# Reshaping a minibinder against a GNAT family acetyltransferase

The target was an acetyltransferase of the GNAT family, possibly a single domain of the full protein. Its site combined a helix, several strands and neighbouring loops, and a 69-residue minibinder met it with one long loop and two helices. All structures and effects on binding described here came from computation, not experiment.

Target sequence: MVLYSDRLLMRPVCQTDLEDLFAIYGDPETNRFNPAGPFPNIQYAESVMAGWLKHWNEHGFGVWAIATQKEPENVIGFGGLSLFQFEGKTMNNLGYRLSTASWGKGYATEFSKRALSFGFVELGFEQISARVRENHLASIQVLKKSGFRNEKKIQDVMDAPASLLFQISKTEWEASAAIA

Starting binder: MTIEEMRERAEEAIKEVASRMGVDIFAKLFGDSSELNDLYLRLIKTDDEEKVRKFLDRALELLEEAKKQ

Backbone model:
């Protein structure tokens, strides 16, 4: 299922995206706030890709490869909706990562808003969550601009800054969309 | 125990925890990190014996927690 926003094209990730996946997730700059750091090699990226493809196969949603509509074959990042286990509950999680060349253009917010629309309208989700390190101010702003509320702080990775759990309900999303 | 033996034991513990919890340690998005995914990635990237020992201790702690469930 291919999705569109004003400037973006989002298509389900496929195996031929492996080199772009490794280039983007292996870049130290896209990992500045990721405690684990960049992917160490392409074999690790292969394992991640296999998991992303499995998620699509099992659930009918997952990670998109992101490009601009003007350059649809030039992947600028990845992002999507995935199932996440937290405190004994299954949650619908939003995440993304964009290449450094694509930063500063509002693409993360544009993607996030389109993904929320898809999750709430097409998938019928009641709530969507996202997690971000408390020191990653730019990503916090993306989530706030997309309508998320900071719900709680969690210490989930040893020797790293805490994560902030952001959430948005379908009701909150509908109220925000009606005003915009 | 050698650094390689500690790493192997830690990897086994992490994978067993993931199996018991039904978690895919490789399914990761930007801003989305599980403790198991992060622990595994940090474990395989370091050659620092003190860090490997620390990661082993944490992996074994998580395994004991998973066995109680």
């Amino acid at each position: 299922m291919v999705l569109y926003s004003d400037r973006l094209l989002m298509r389900p990730v496929c195996q031929t995206d492996l080199e772009d996946l490794f280039a983007i997730y292996g870049d130290p700059e896209t990992n500045r706030f990721n405690p684990a750091g960049p992917f160490p090699n392409i074999q690790y990226a292969e394992s991640v890709m296999a998991g992303w493809l499995k998620h699509w196969n099992e659930h009918g949603f997952g990670v998109w490869a992101i490009a601009t509509q003007k350059e649809p074959e030039n992947v600028i990042g990845f992002g999507g909706l995935s199932l996440f286990q937290f405190e004994g509950k299954t949650m619908n999680n939003l995440g993304y990562r964009l290449s450094t060349a694509s930063w500063g253009k509002g693409y993360a917010t544009e993607f996030s808003k389109r993904a929320l629309s898809f999750g709430f309208v097409e998938l019928g989700f009641e709530q969507i969550s996202a997690r971000v390190r408390e020191n990653h101010l730019a990503s916090i702003q993306v989530l706030k601009k997309s309508g998320f509320r900071n719900e709680k702080k969690i210490q989930d990775v040893m020797d790293a800054p805490a994560s902030l759990l952001f959430q948005i309900s379908k009701t909150e999303w509908e109220a925000s969309a009606a005003i915009a | 125990m050698t650094i390689e033996e500690m790493r192997e034991r830690a990897e086994e513990a992490i994978k067993e925890v993931a199996s018991r919890m039904g978690v895919d340690i490789f399914a990761k998005l930007f801003g989305d990190s599980s403790e198991l995914n992060d622990l595994y990635l940090r474990l395989i990237k370091t050659d620092d014996e003190e860090k490997v020992r620390k990661f082993l201790d944490r992996a074994l702690e998580l395994l004991e927690e998973a066995k109680k469930q």

## Round 1: Lys45Leu

Lys45, in the binder's second helix, hydrogen-bonded to the backbone of target Ala36 and Pro38. With leucine there, the binder was predicted to underperform the starting design. The variant could not be placed reliably, plausibly because leucine has no side-chain donor for those carbonyls.

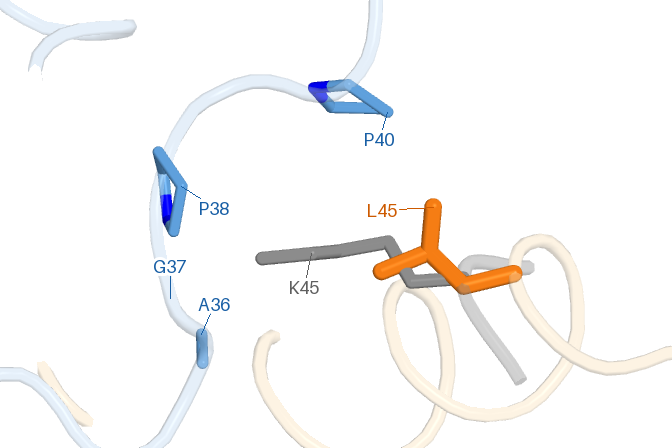
Lys45Leu beside target Ala36, Pro38 and Pro40, with the old side chain gray, the new one orange and target residues blue. Here and below, any dashes link polar atoms that lie close in one sampled model; a bond that most other predictions lack is treated as absent in the text.

## Round 2: Asp24Lys + Phe30Ile + Lys45Val + Phe55Met

In the binder's loop, Asp24 grazed target Gly51, and Phe30 lay against target Tyr96, Arg97 and His136. Lys45 made its backbone bonds, and Phe55, in the third helix, touched target Met158. These changes together would probably compromise binding. No dependable pose emerged; losing Lys45 again was one suspect among several.

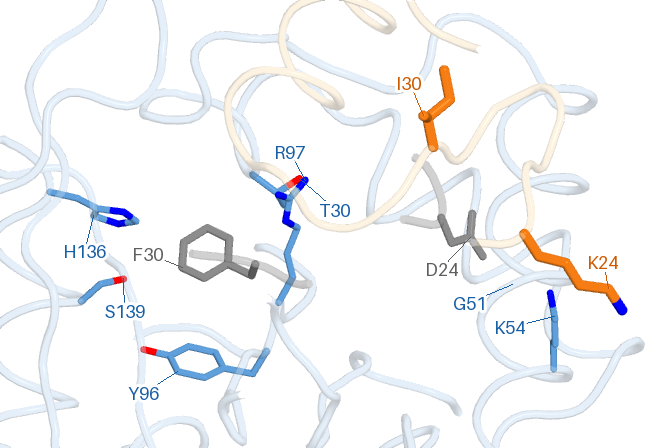
Phe30Ile and Asp24Lys, overlaid on the earlier pose, with target Gly51, Tyr96, Arg97 and His136.

## Round 3: Leu41Gly

Leu41, in the binder's second helix, nestled among target Ala36, Pro40 and Tyr44. The glycine variant was flagged as probably looser than the running best. Its placement was uncertain, but glycine would be expected to empty a hydrophobic contact and weaken the helix.

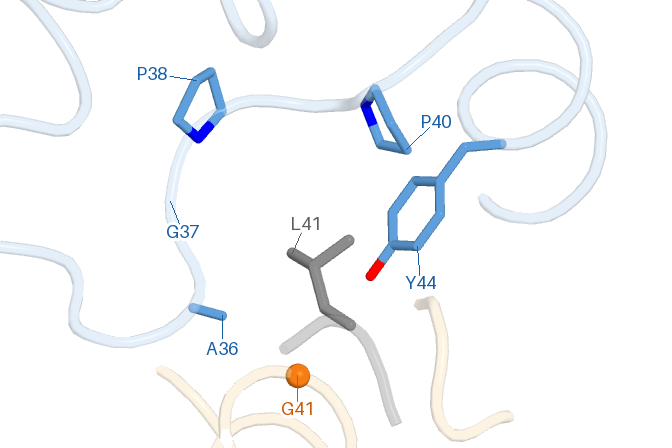
Leu41Gly with target Ala36, Pro40 and Tyr44.

## Round 4: Phe26Ser + Asp32Tyr

The binder's Phe26 rested on target Tyr44, Ser47 and Val48, while its Asp32 formed a salt bridge with target Arg131. The double variant underperformed the running best in the prediction. It found no convincing pose, and either the missing ring or the missing charge might have been responsible.

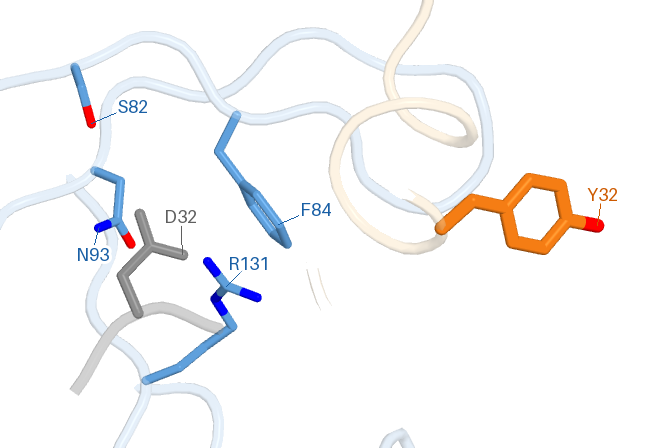
Asp32Tyr, overlaid on the earlier pose, near target Phe84, Asn93 and Arg131.

## Round 5: Glu35Asn + Arg58Trp

Glu35, in the binder's second helix, only brushed target Asp156; Arg58, in the third, leaned on target Met158. Making both changes would probably impair binding. The model gave no trustworthy complex, and the old contacts did not explain why.

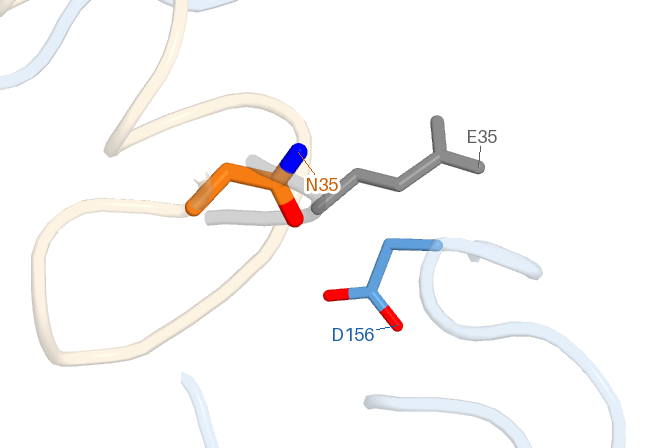
Glu35Asn, overlaid on the earlier pose, near target Asp156.

## Round 6: Phe30Pro + Glu35Asp + Lys54Arg

The binder's Phe30 lay against target Tyr96, Arg97 and His136, and its Glu35 skirted target Asp156. Its Lys54 touched target Met158 and paired with Asp159. This variant came out as probably far tighter and became the running best.

Pro30 occupied a different spot, against target Val63, Gly79 and Gly95, with a backbone hydrogen bond to target Tyr25. Arg54 kept the lysine's partners, and Asp35 had no lasting contact. Binder Lys28 gained target Tyr25 and Phe39, though it approached the like-charged Arg97. A compact ring seated against the strands was an attractive explanation, but proline was never tested alone.

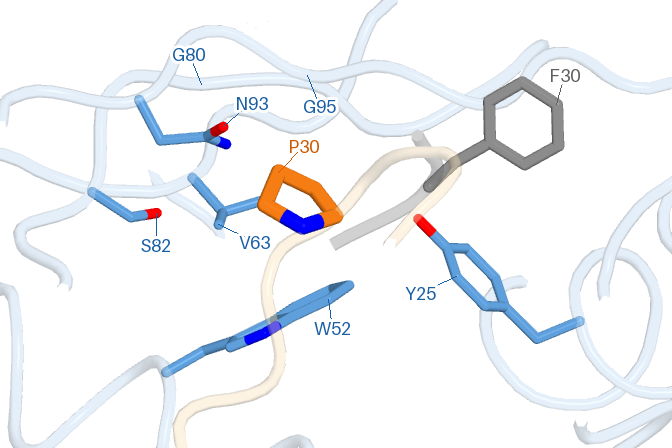
Phe30Pro, with the old binder overlaid on the new pose, among target Tyr25, Trp52, Val63 and Gly95.

## Round 7: Val23Ala + Asn37Met

The binder's Val23 lightly touched target Gln85, and its Asn37 both hydrogen-bonded to and lay against target Tyr44. Computed binding fell far below that of the running best. No reliable pose remained. Losing asparagine's polar side chain seemed the likelier cause, though the changes were not separated.

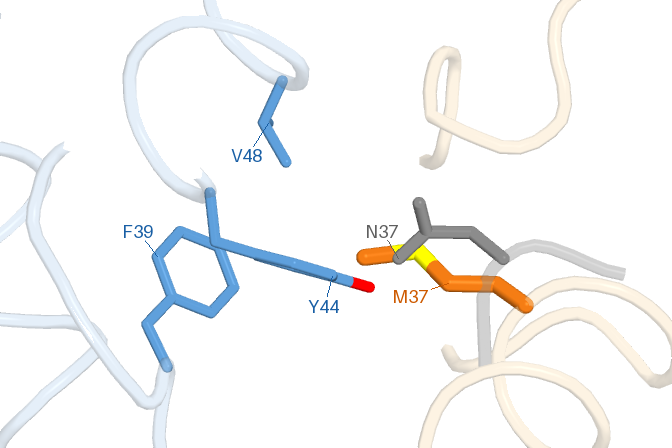
Asn37Met with target Phe39, Tyr44 and Val48.

## Round 8: Ala27Pro

Ala27, in the binder's loop, sat against target Gly51. Proline here would probably weaken binding. It reached target Val48 and made a backbone hydrogen bond to Trp52, but the pose shifted. Binder Leu29 moved onto target Gly80, Leu81 and Ser82, while binder Lys28 left Tyr25 and Phe39. The rearrangement apparently cost more than proline gained.

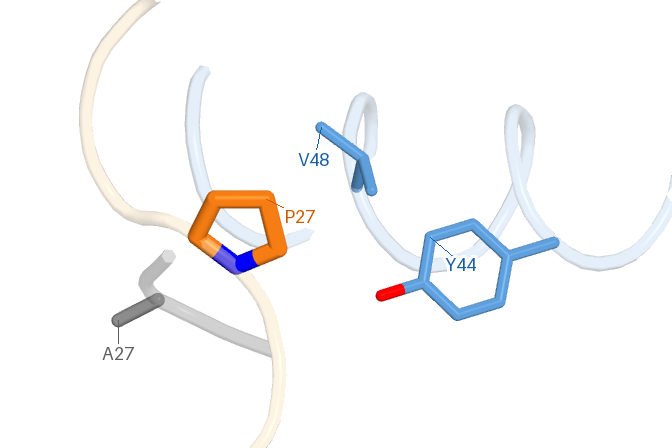
Ala27Pro, with the old binder overlaid on the new pose, near target Tyr44 and Val48.

## Round 9: Leu29Asp

In the running best, the binder's Leu29 contacted target Phe84 and Asn93. Aspartate was flagged as probably tighter and was carried forward. It hydrogen-bonded to target Asn93 and formed a salt bridge with Arg131, while binder Pro30 added contact with target Trp52. A carboxylate presumably suited these polar neighbours better than a hydrocarbon did.

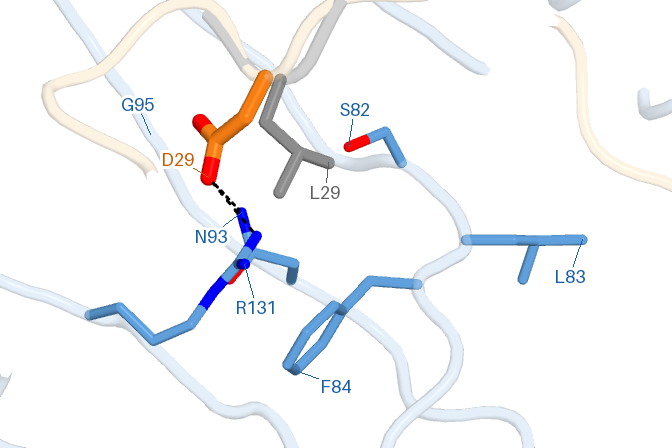
Leu29Asp with target Phe84, Asn93 and Arg131.

## Round 10: Val23Thr + Asp24Glu + Asp32His + Lys45Gln

The binder's Val23, Asp24 and Asp32 made only glancing contacts, with target Gln85, Gly51 and Arg133 respectively, among others. Lys45 still bonded to target Ala36 and Pro38. The variant was predicted to underperform the running best.

His32 lay along target Arg131 to Arg133 and hydrogen-bonded to Arg133 and Ser163, while Thr23 and Glu24 did little. Gln45 held target Ala36 but lost Pro38, which may have helped outweigh the gains.

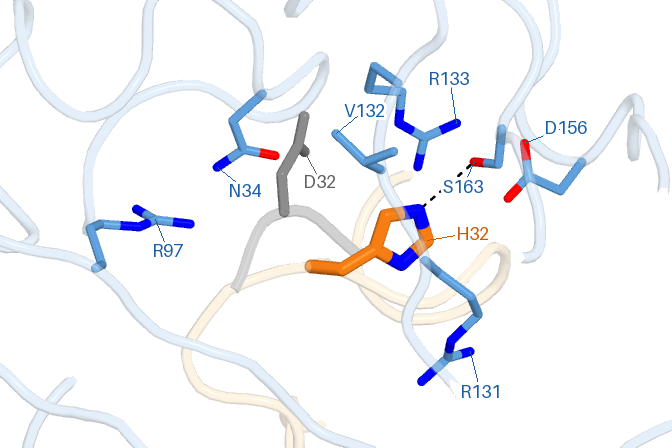
Asp32His with target Arg131, Val132, Arg133 and Ser163.

## Round 11: Ala27Pro

The binder's Ala27 still touched target Gly51, now with Asp29 nearby. In this setting proline was expected to improve binding, and it joined the running best.

It again met target Val48 and Trp52, and binder Lys28 again lost its packing and its closeness to target Arg97. This time binder Pro30 gained target Tyr96, and binder Asp32 and Ser33 bonded to target Arg133. Only position 29 differed from round 8, so Asp29 probably anchored the loop in an arrangement that could benefit from proline.

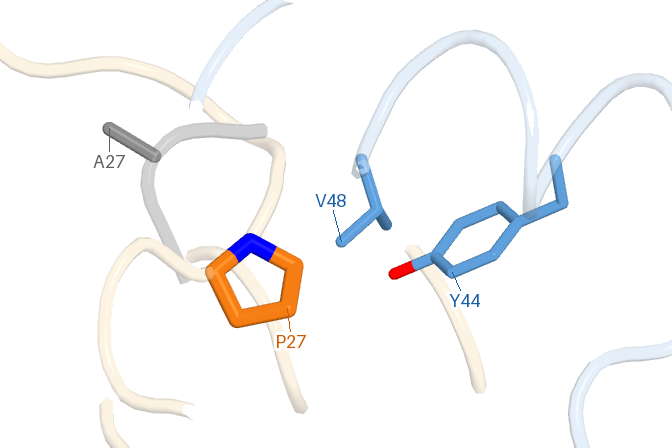
Ala27Pro, with the old binder overlaid on the new pose, beside target Tyr44 and Val48.

## Round 12: Pro27Leu

The binder's Pro27 contacted target Val48 and bonded through its backbone to Trp52. Leucine was flagged as probably far looser. It lay against target Trp52 and His55 without that bond, and binder Phe26, Pro30 and Asp32 each lost a contact. The larger, less constrained residue seemed to unseat the loop.

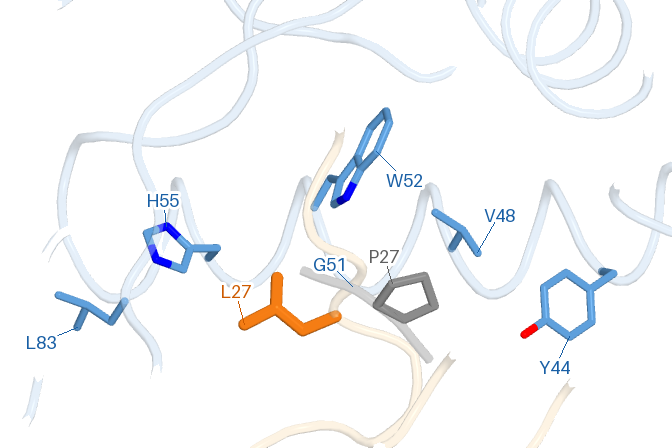
Pro27Leu with target Val48, Trp52 and His55.

## Round 13: Lys45Tyr

The binder's Lys45 bonded to the backbone of target Ala36 and Pro38 and now also touched Pro40. With tyrosine, predicted binding dropped far below the running best. The variant had no well-defined pose. A bulky ring probably could not substitute for a flexible chain delivering an amine to those carbonyls.

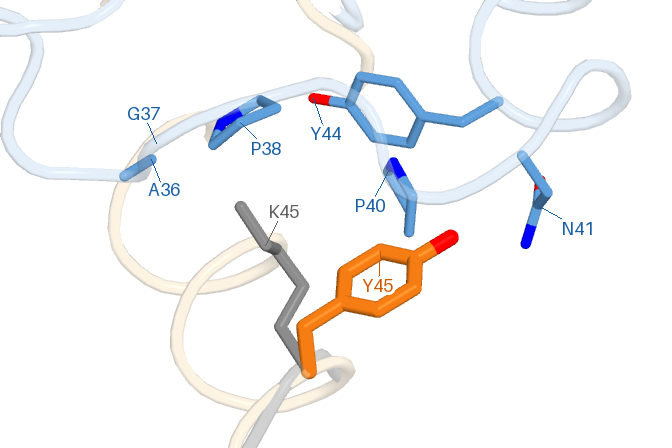
Lys45Tyr, overlaid on the earlier pose, with target Ala36, Pro38 and Pro40.

## Round 14: Asp32Gln + Asp38Glu

The binder's Asp32 hydrogen-bonded to the backbone of target Arg133. Its Asp38, in the second helix, bonded to the backbone of target Ala36 and touched Val157. Changing both would probably strengthen binding, and the pair was kept.

Gln32 stretched along target Arg131 to Arg133, hydrogen-bonding to both arginines and to Ser163. Glu38 retained the Ala36 bond and added contact with target Pro35. Longer reach may have helped at either position.

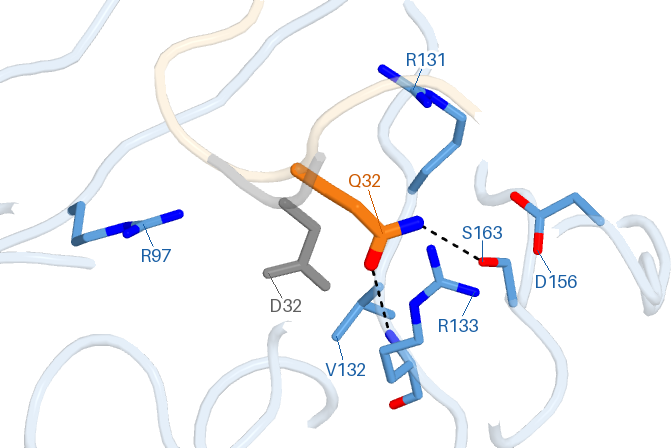
Asp32Gln with target Arg131, Val132, Arg133 and Ser163.

## Round 15: Gly31Tyr + Glu38Phe

The binder's Gly31 made a backbone hydrogen bond to target Arg97, and its Glu38 contacted target Pro35, Ala36 and Val157. The variant was flagged as probably much looser than the running best. It could not be positioned with confidence; either aromatic ring may have been too large for its site.

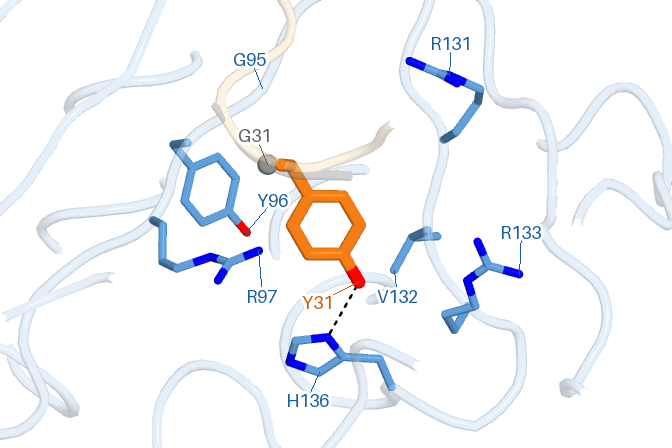
Gly31Tyr with target Tyr96, Arg97 and Arg133.

## Round 16: Phe26Tyr + Lys28Gln + Ser33Pro + Glu38Ala

The binder's Phe26 rested on target Tyr44, Ser47 and Val48, and its Lys28 bonded through the backbone to target Trp52. Its Ser33 grazed target Arg131 and Arg133, and its Glu38 held target Pro35, Ala36 and Val157. The variant was predicted to outperform the running best and replaced it.

Tyr26 and Gln28 preserved the old contacts. Pro33 met target Asn34 and made a backbone bond to Arg131, while Ala38 kept only target Val157. Binder Gln32 lost target Ser163 and bonded to the side chain of Arg133 instead of its backbone. A stiffer loop or less positive charge near the target's arginines might have helped, but no change was isolated.

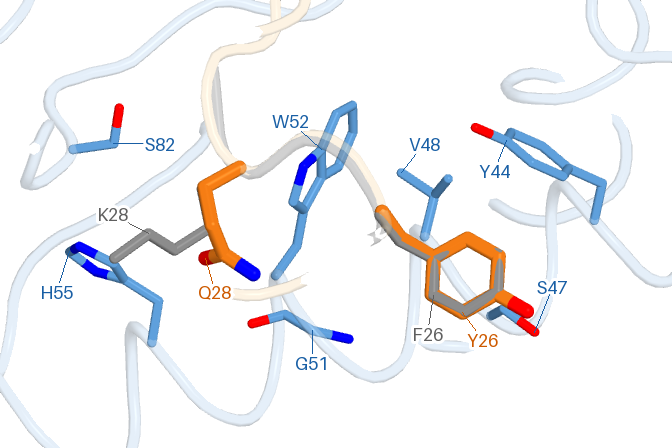
Lys28Gln and Phe26Tyr with target Tyr44, Ser47, Val48 and Trp52.

## The resulting design

The round 16 design was the overall best, with a confidently modelled interface and far better predicted binding than the start. It carried Phe26Tyr + Ala27Pro + Lys28Gln + Leu29Asp + Phe30Pro + Asp32Gln + Ser33Pro + Glu35Asp + Asp38Ala + Lys54Arg.

Final binder: MTIEEMRERAEEAIKEVASRMGVDIYPQDPGQPSDLNALYLRLIKTDDEEKVRRFLDRALELLEEAKKQ

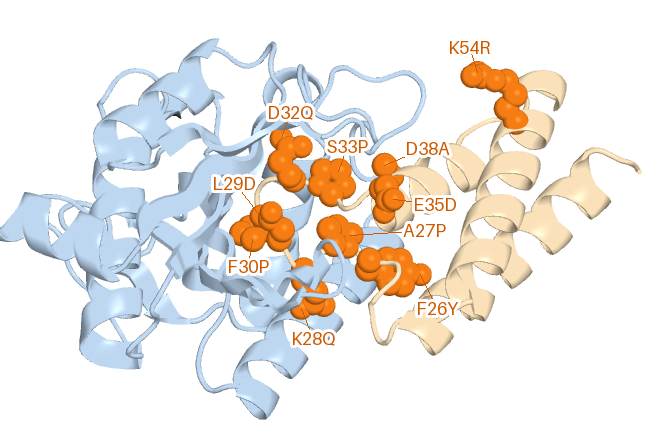
The final complex, target pale blue and binder pale orange, with side chains that differ from the start as orange spheres.

## What this target wants from a binder

The predictions favored a proline-rich binder loop with a polar anchor. The clearest gains were Asp29, facing target Asn93 and Arg131, and Pro27, against target Val48, which helped only once Asp29 was present. With less direct evidence, they favored an aromatic at binder position 26 against the target helix, Pro30 and Gly31 against the strands, and Gln32 and Pro33 beside target Arg131.

On the binder's helices, they favored hydrophobic Leu41 against target Pro40 and Tyr44, and Lys45 donating to the target loop's backbone. Binder Arg54, Phe55 and Arg58 surrounded target Met158, with Arg54 also pairing with Asp159, though their individual value was untested.

The predictions argued against replacing binder Lys45, stripping the side chain from Leu41, or putting leucine at 27. Losing Asn37 and adding aromatics at 31 or 38 also looked risky, though those changes were only tried in combination.